# A nanobody against a Dialister DUF2922 protein

The target is a DUF2922 domain-containing protein from Dialister.

Target sequence: MAKKLQLVFKTAANTTSTVSIENAKEDLTLDEAKTAAAKILPVLTTKSGVEVISFEKAVLTTTTQEVLE

Starting nanobody, numbered sequentially along the chain: QVQLAETGGGLVQPGGARTLSCAASESVSSMRLIGWYRQAPGKPRELVAEILHDGSLRYGDSLKGRFTISRDNAANTVNLQMNNLAPEDTALYYCNALARDGDDYELYWGQGTQVTVSS

Co-folded model of the target and the binder:
């Protein structure tokens, strides 16, 4: 199963900026997601130049497909 | 969509050297960060080296200056020179890159290249 991790951050303009990560591991924990977010946060600036100020949440999405037989 | 392809892995004797290369399908100079992680069996994935958008470099603490990361804009690769390799450097080495997409970002990983250090 393919898993996609989205790290959602709050900006100084009270909007969100999302970092998407394909092929996240199956047993990803919240602590691992928080650690990744903390490492990424300092390098984030939106295209409009708005500062990204804090990590809000992690969203893990699982996509499955089945061939009907 | 950014594709990352690692090359350069293999078997190395202790004390040896090896250069890993990460080829990207888009400009490596446009990435917010690009670099290398590694994962040894039974251990969490850890930072080896990365180049940030402002050109600064970050290295993992356990590497003690033995590894050097560089960017080759003409070849569009990011290279990891590894020296004085030891058995504890045995791991699957991954390239990763953070690309900006408007006000959002995508973090890409390669499939990894195995480096095995054994006597």
């Amino acid at each position: 199963m393919a898993k996609k991790l989205q790290l959602v951050f709050k900006t100084a303009a009270n909007t969100t900026s999302t970092v998407s990560i394909e092929n996240a591991k199956e047993d990803l924990t919240l602590d691992e997601a928080k650690t990744a977010a903390a490492k990424i946060l300092p390098v984030l600036t939106t295209k409009s130049g708005v500062e990204v100020i804090s990590f809000e949440k992690a969203v893990l999405t699982t996509t499955t497909q089945e061939v009907l037989e | 969509q950014v594709q990352l392809a690692e090359t350069g892995g293999g078997l190395v004797q202790p004390g040896g050297a090896r250069t890993l290369s990460c080829a990207a399908s888009e400009s490596v100079s446009s990435m917010r960060l690009i670099g290398w992680y590694r994962q040894a069996p039974g251990k969490p994935r850890e930072l080896v080296a990365e180049i940030l958008h402002d050109g600064s470099l970050r290295y993992g603490d356990s590497l003690k200056g033995r590894f050097t990361i560089s960017r080759d804009n003409a070849a569009n690769t990011v290279n990891l020179q590894m020296n004085n390799l030891a058995p504890e450097d045995t791991a699957l080495y991954y390239c990763n890159a953070l690309a900006r997409d408007g006000d959002d970002y995508e973090l890409y990983w390669g499939q990894g290249t195995q480096v095995t250090v054994s006597s």

All structures and effects described here come from computation, and none from experiment.

## CDR contacts with the target's helix, loop and strand

The first mutant combines H53K in the binder's CDR2 with R100W in CDR3, and is predicted to weaken binding greatly. In the starting design, H53 only grazes V43 on the target's helix, while R100 hydrogen-bonds to the backbone of target T45 and lies against K47 in the same loop. The mutant cannot be placed reliably on the target. A rigid indole may fit this polar loop poorly, but the new lysine could also be responsible. The starting design remains the template.

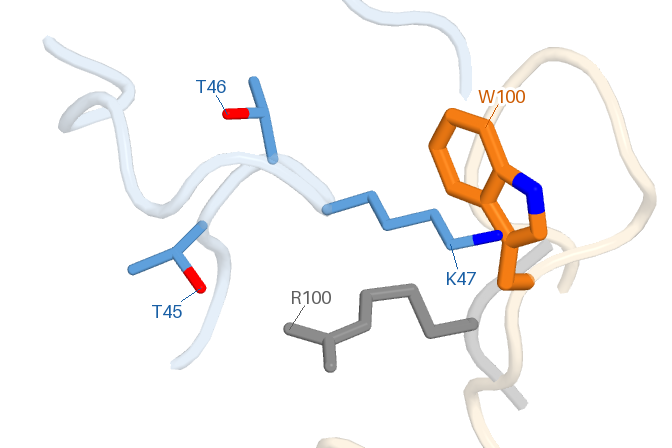
R100W beside target T45, T46 and K47, with the old side chain gray, the new one orange and target residues blue. Dashes in these pictures mark polar contacts in a single prediction; the discussion ignores those that don't recur across predictions.

L33I, in CDR1, is expected to leave binding about the same. The leucine is at the edge of contact with target V43, and isoleucine settles against it. Rearranging a nonpolar side chain of the same size apparently adds too little to matter, and the change is not kept.

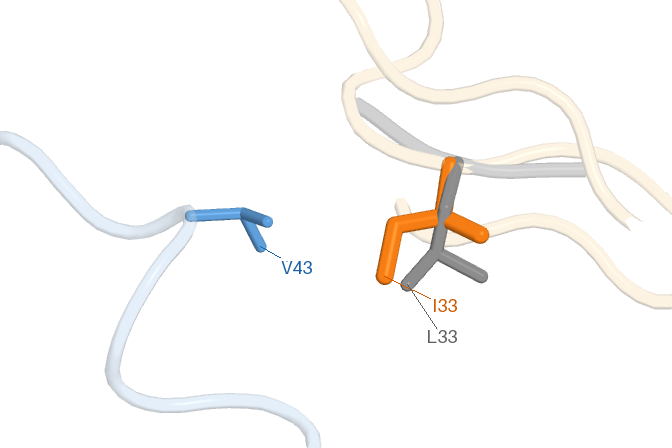
L33I beside target V43.

Changing the adjacent CDR3 aspartates, D103S and D104Y, is expected to hurt badly. Binder D103 spans the target's strand and loop, hydrogen-bonding to S17 through its own backbone, resting on T46 and bonding to the backbone of K47. D104 touches target T18 and bonds to its backbone. No dependable complex emerges for the mutant. Carboxylates are good partners for exposed backbone NH groups, and losing either could be the problem.

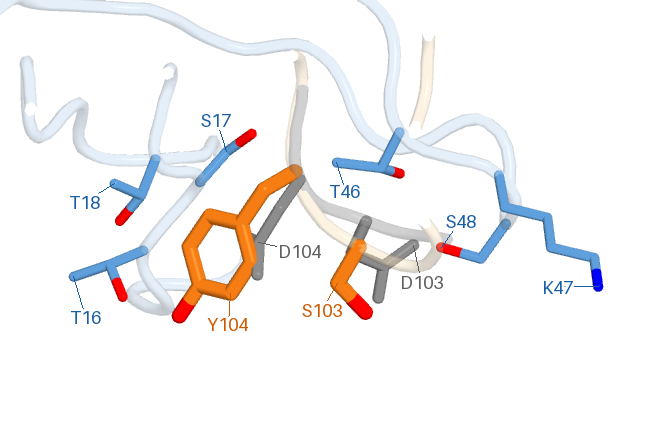
D103S and D104Y overlaid on the template's pose, with target T16 to T18 and T46 to S48.

R32G with L33Y, both in CDR1, leaves predicted binding essentially level. The arginine's hydrogen bond to the backbone of target V43 disappears, and glycine hardly reaches that residue, while the tyrosine makes firmer contact with V43 than leucine does. A loss and a gain may cancel, or neither may count for much. The template is unchanged.

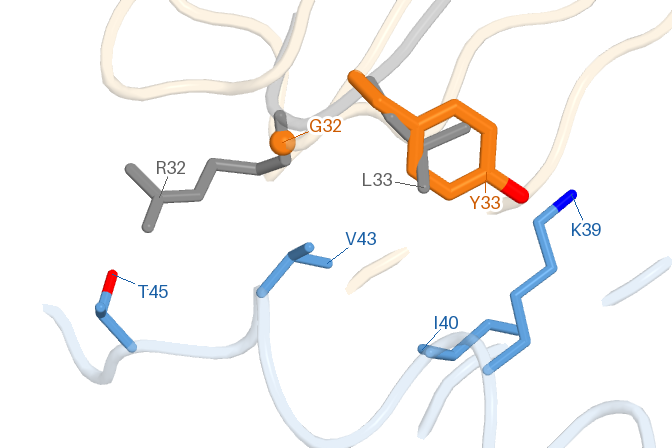
R32G and L33Y with target K39, I40, V43 and T45.

## Around target K47 and V43

R100G is predicted to strengthen binding. Glycine gives up the arginine's contacts with target T45 and K47 and makes no lasting ones itself. Its neighbours adjust: binder D101 now lies against K47, R32 against T45, and L98 against target V19. Meanwhile, D103 loses its hydrogen bonds to target S17 and K47, and D104 its bond to T18. The contacts alone do not explain the net gain, though CDR3 may be settling differently around a flexible glycine. This mutant becomes the template.

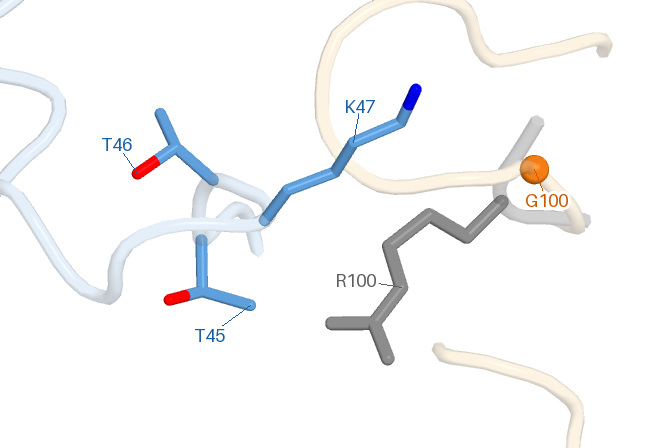
R100G with target T45, T46 and K47.

The pair L33W and E106Q is also expected to help. Where leucine only brushes target V43, tryptophan covers K39, I40 and V43 along the helix. In CDR3, glutamine keeps the glutamate's contact with target S20 but removes a negative charge near target E22. Nearby, binder L98 shifts from V19 to I40, R32 shifts from T45 to V43, and L52 leaves V43. Broader nonpolar contact and reduced repulsion are both plausible causes, and this mutant cannot separate them. Both changes enter the template.

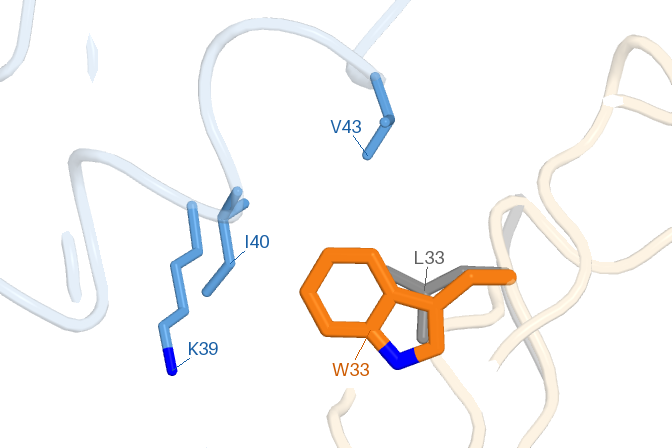
L33W with target K39, I40 and V43.

Restoring the arginine with G100R is predicted to weaken binding. It lies against target K47 but does not recover its bond to T45. Binder D101 loses its contact and salt bridge with K47, and L98 leaves target I40. New hydrogen bonds from binder D104 and Q106 to the target's strand apparently fail to compensate. In this setting arginine seems to displace a better partner for the lysine, so the template keeps glycine.

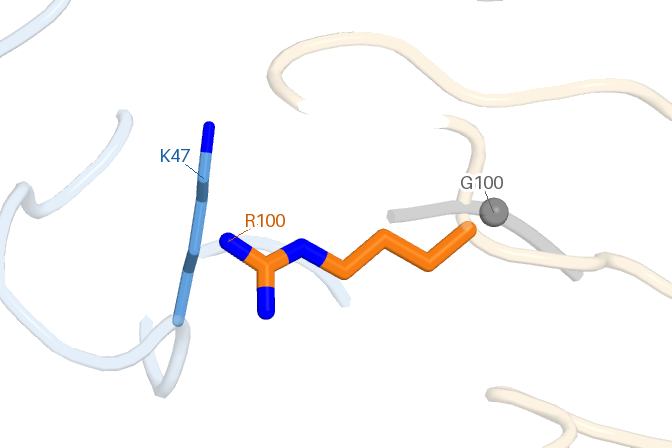
G100R beside target K47.

A large loss of binding is predicted for R32H with Q106H. In the template, R32 touches target V43 and bonds to its backbone, and Q106 rests on target S20. With histidines at both sites, the model finds no convincing arrangement. The rings may be harder to accommodate than flexible chains, but which one matters is unresolved.

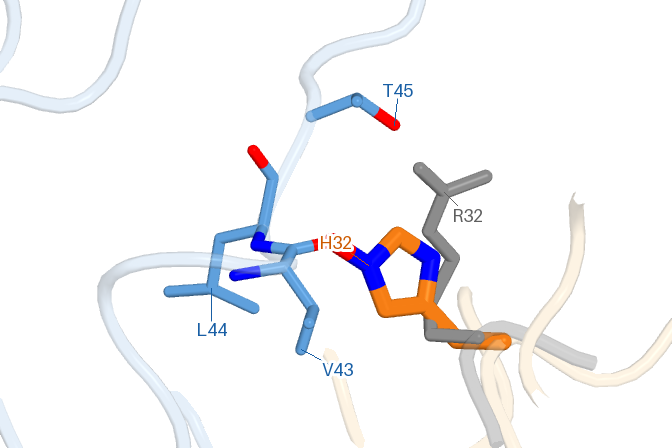
R32H with target V43, L44 and T45.

## Between the target's strand and helix

Y105L, in CDR3, is expected to hurt severely. The backbone of Y105 pairs with target T18 and S20, like an added strand of a sheet. Its ring lies on target V19 and L44, and its hydroxyl bonds to the backbone of T45. Leucine could in principle keep the backbone pairing, yet the mutant has no reliable binding mode. This suggests that the side chain helps anchor the loop, and that a shorter, branched one is inadequate.

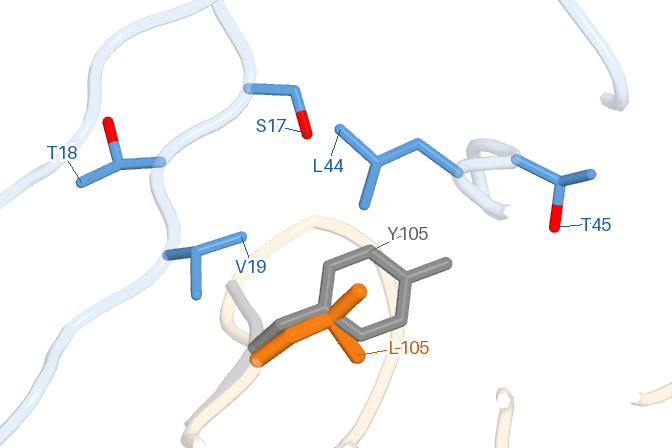
Y105L with target S17, T18, V19, L44 and T45.

Together, W33S and H53N are predicted to weaken binding sharply. Binder W33 covers target K39, I40 and V43, and H53 also contacts V43 in this template. With smaller polar residues at both positions, the nanobody's placement becomes uncertain. Uncovering the helix's nonpolar face is a likely cause, although the share of each change is unknown.

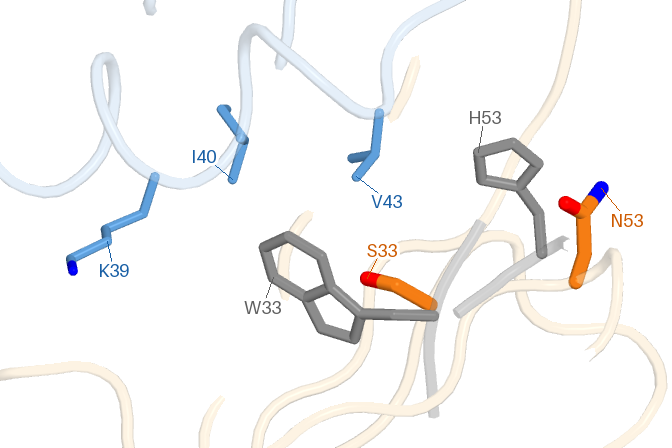
W33S and H53N with target K39, I40 and V43.

Near the base of CDR3, L98R is expected to do great harm. The leucine sits against target I40, and the arginine mutant yields no trustworthy complex. A long, charged side chain probably cannot be accommodated among these nonpolar residues without a partner for its charge.

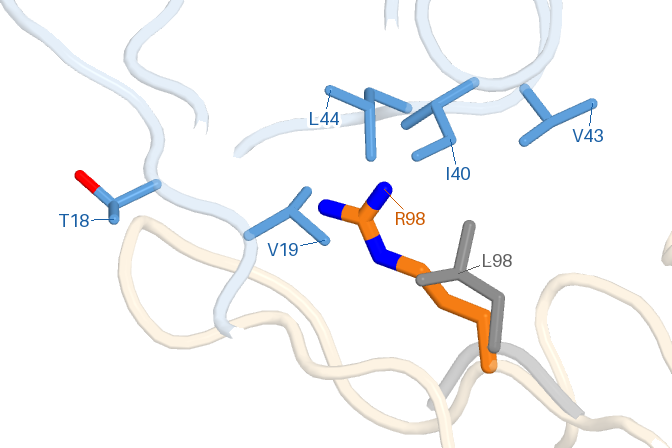
L98R overlaid on the template's pose, with target T18, V19, I40, V43 and L44.

G100R combined with Y105F is predicted to strengthen binding. Phenylalanine keeps the backbone pairing with target T18 and S20 and the contacts with V19 and L44, and now rests against T45 instead of hydrogen-bonding to it. R100 bonds to the T45 backbone and lies along T46 and K47. Binder G102 pairs with the backbone of K47, and D103 engages target S17 and T46. Contacts from binder W33 to K39, L98 to I40 and D101 to K47 are lost.

Because G100R alone is expected to hurt this same template, Y105F appears to make the difference, by itself or in cooperation with the arginine. Removing the hydroxyl may free the T45 backbone for R100, though Y105F is never tested alone. Both changes are carried forward.

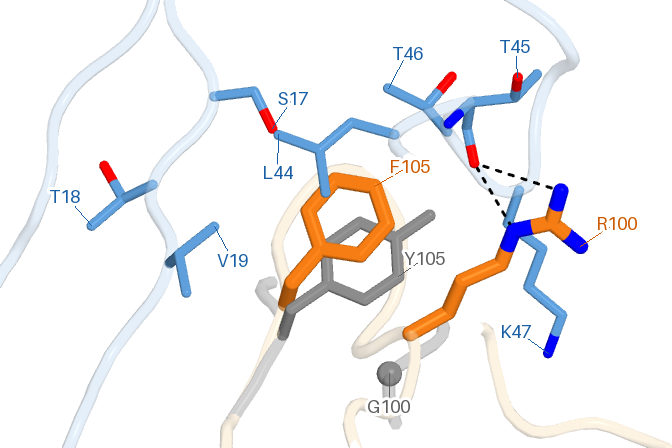
Y105F and G100R with target S17 to V19 and L44 to K47.

The mutant carrying R32Y and F105R is expected to bind far more weakly. It replaces the arginine that contacts target V43, along with the ring that lies on target V19, L44 and T45, and no credible complex results. A charge in that nonpolar site is the natural suspect, given the result for leucine at 105, but the tyrosine may contribute.

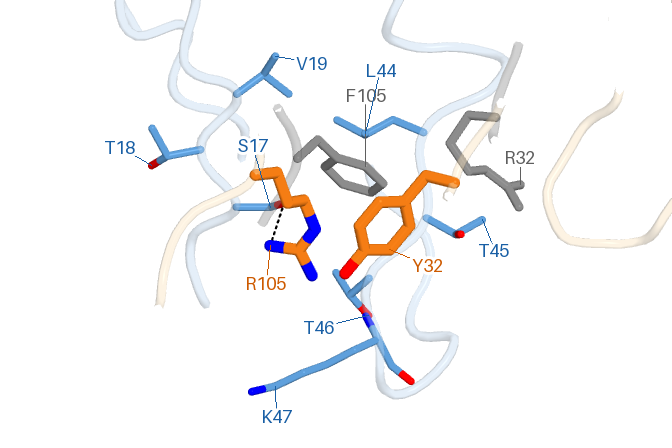
F105R and R32Y with target S17 to V19 and L44 to K47.

## The CDR3 turn and the surroundings of target L44

E50N in CDR2 with G102A in CDR3 is predicted to weaken binding. Neither residue at binder position 50 makes a persistent target contact, and alanine preserves the glycine's backbone bond with target K47. Binder R100 gains a bond to the backbone of T46, while D103 loses one to the backbone of target S48. The methyl group may strain the turn, or the lost charge may matter indirectly. The contacts do not settle it, and neither change is kept.

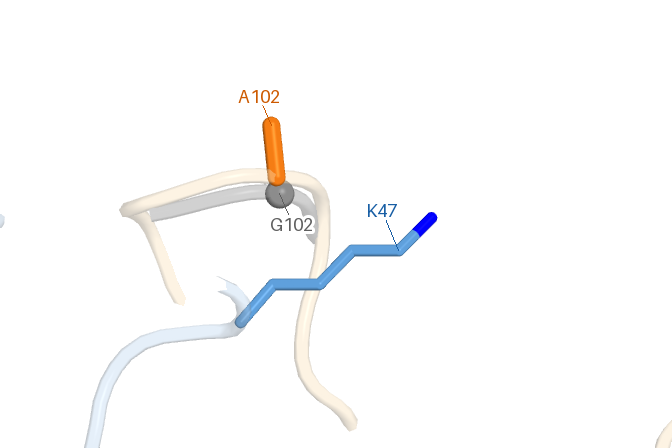
G102A beside target K47.

D104T is expected to hurt a great deal. The aspartate touches target T18 and hydrogen-bonds to its backbone, whereas threonine only skims S17 and T18. Binder R100 picks up a bond to the backbone of target T46, evidently without making up the loss. Threonine seems to lack the reach or the accepting carboxylate needed at this strand edge, which could also help explain the earlier result with D103S and D104Y.

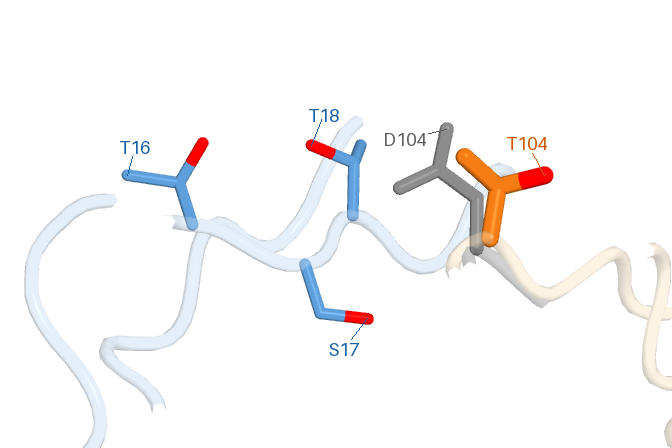
D104T with target T16, S17 and T18.

R32L is predicted to strengthen binding greatly. The arginine's contact and hydrogen bond with target V43 give way to a leucine resting on L44. Binder W33 regains target K39, E50 forms a salt bridge with that lysine, and R100 bonds to the side chain of target T45, while H53 leaves V43. Leucine probably extends the nonpolar cluster around L44, which F105 also touches. Removing a positive charge near the target's lysines may help too. This mutant becomes the template.

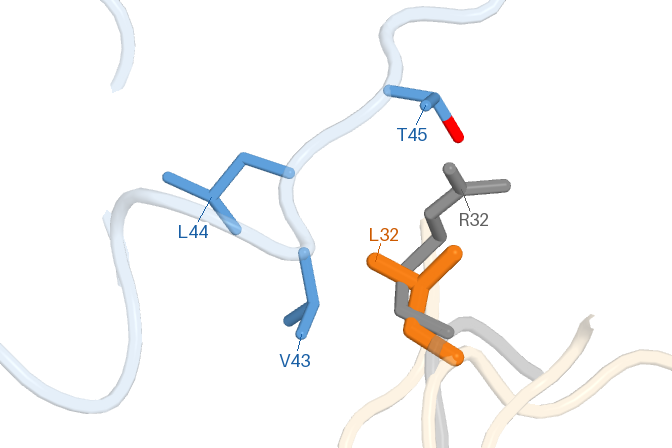
R32L with target V43, L44 and T45.

L98I with F105M is predicted to weaken binding drastically. Binder L98 lightly borders target V19, I40, V43 and L44, while F105 pairs with the strand and contacts V19 and L44 to T46. The mutant cannot be positioned with any certainty. Both replacements are nonpolar, so shape seems to matter: methionine lacks the flat ring, and isoleucine branches closer to the backbone. Either could be responsible, and the template stands.

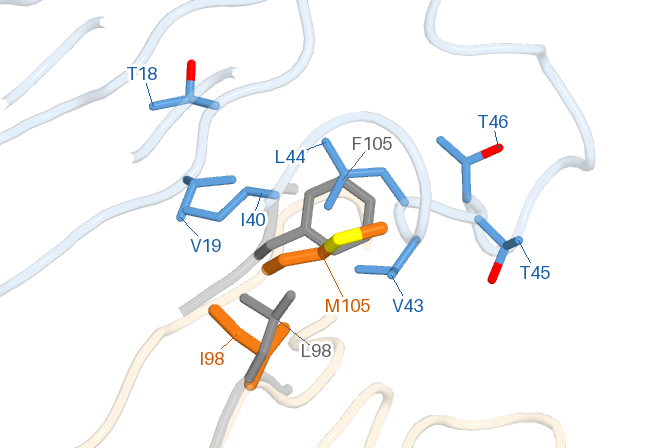
F105M and L98I overlaid on the template's pose, with target T18, V19, I40 and V43 to T46.

## What this target wants from a binder

The best design overall carries R32L, L33W, Y105F and E106Q, with arginine back at position 100. Its complex is modelled with confidence, and it is predicted to bind far more strongly than the starting nanobody.

Final sequence: QVQLAETGGGLVQPGGARTLSCAASESVSSMLWIGWYRQAPGKPRELVAEILHDGSLRYGDSLKGRFTISRDNAANTVNLQMNNLAPEDTALYYCNALARDGDDFQLYWGQGTQVTVSS

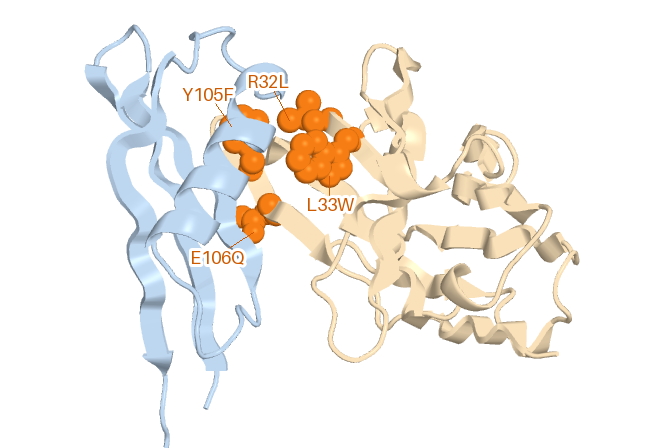
The whole final complex, with the target pale blue, the binder pale orange and side chains that differ from the start as orange spheres.

The predictions favor a CDR3 that pairs with the target's strand at T18 and S20 through the backbones of binder residues 105 and 107, with L107 against target I21. Position 105 appears to need an aromatic ring over target V19 and L44, and position 104 an aspartate for the T18 backbone. Binder G102 and D103 hold the target's loop at K47 and S48. Arginine at 100 adds to that grip in the designs with F105, whereas glycine is preferred alongside Y105.

On the helix side, the predictions favor leucine at binder position 32 against target L44, and leucine retained at 98. The best design also has tryptophan at 33 across the helix and a neutral residue at 106 near target E22, although these are supported only as a pair. Target K39 is met by a salt bridge from binder E50 and a hydrogen bond from framework Y37. Binder R58 leaves a like charge nearby, and its effect is untested.

The clearest things to avoid, by prediction, are arginine at 98, threonine at 104 and the loss of the ring at 105. Small polar residues at 33 and 53 together also fare poorly.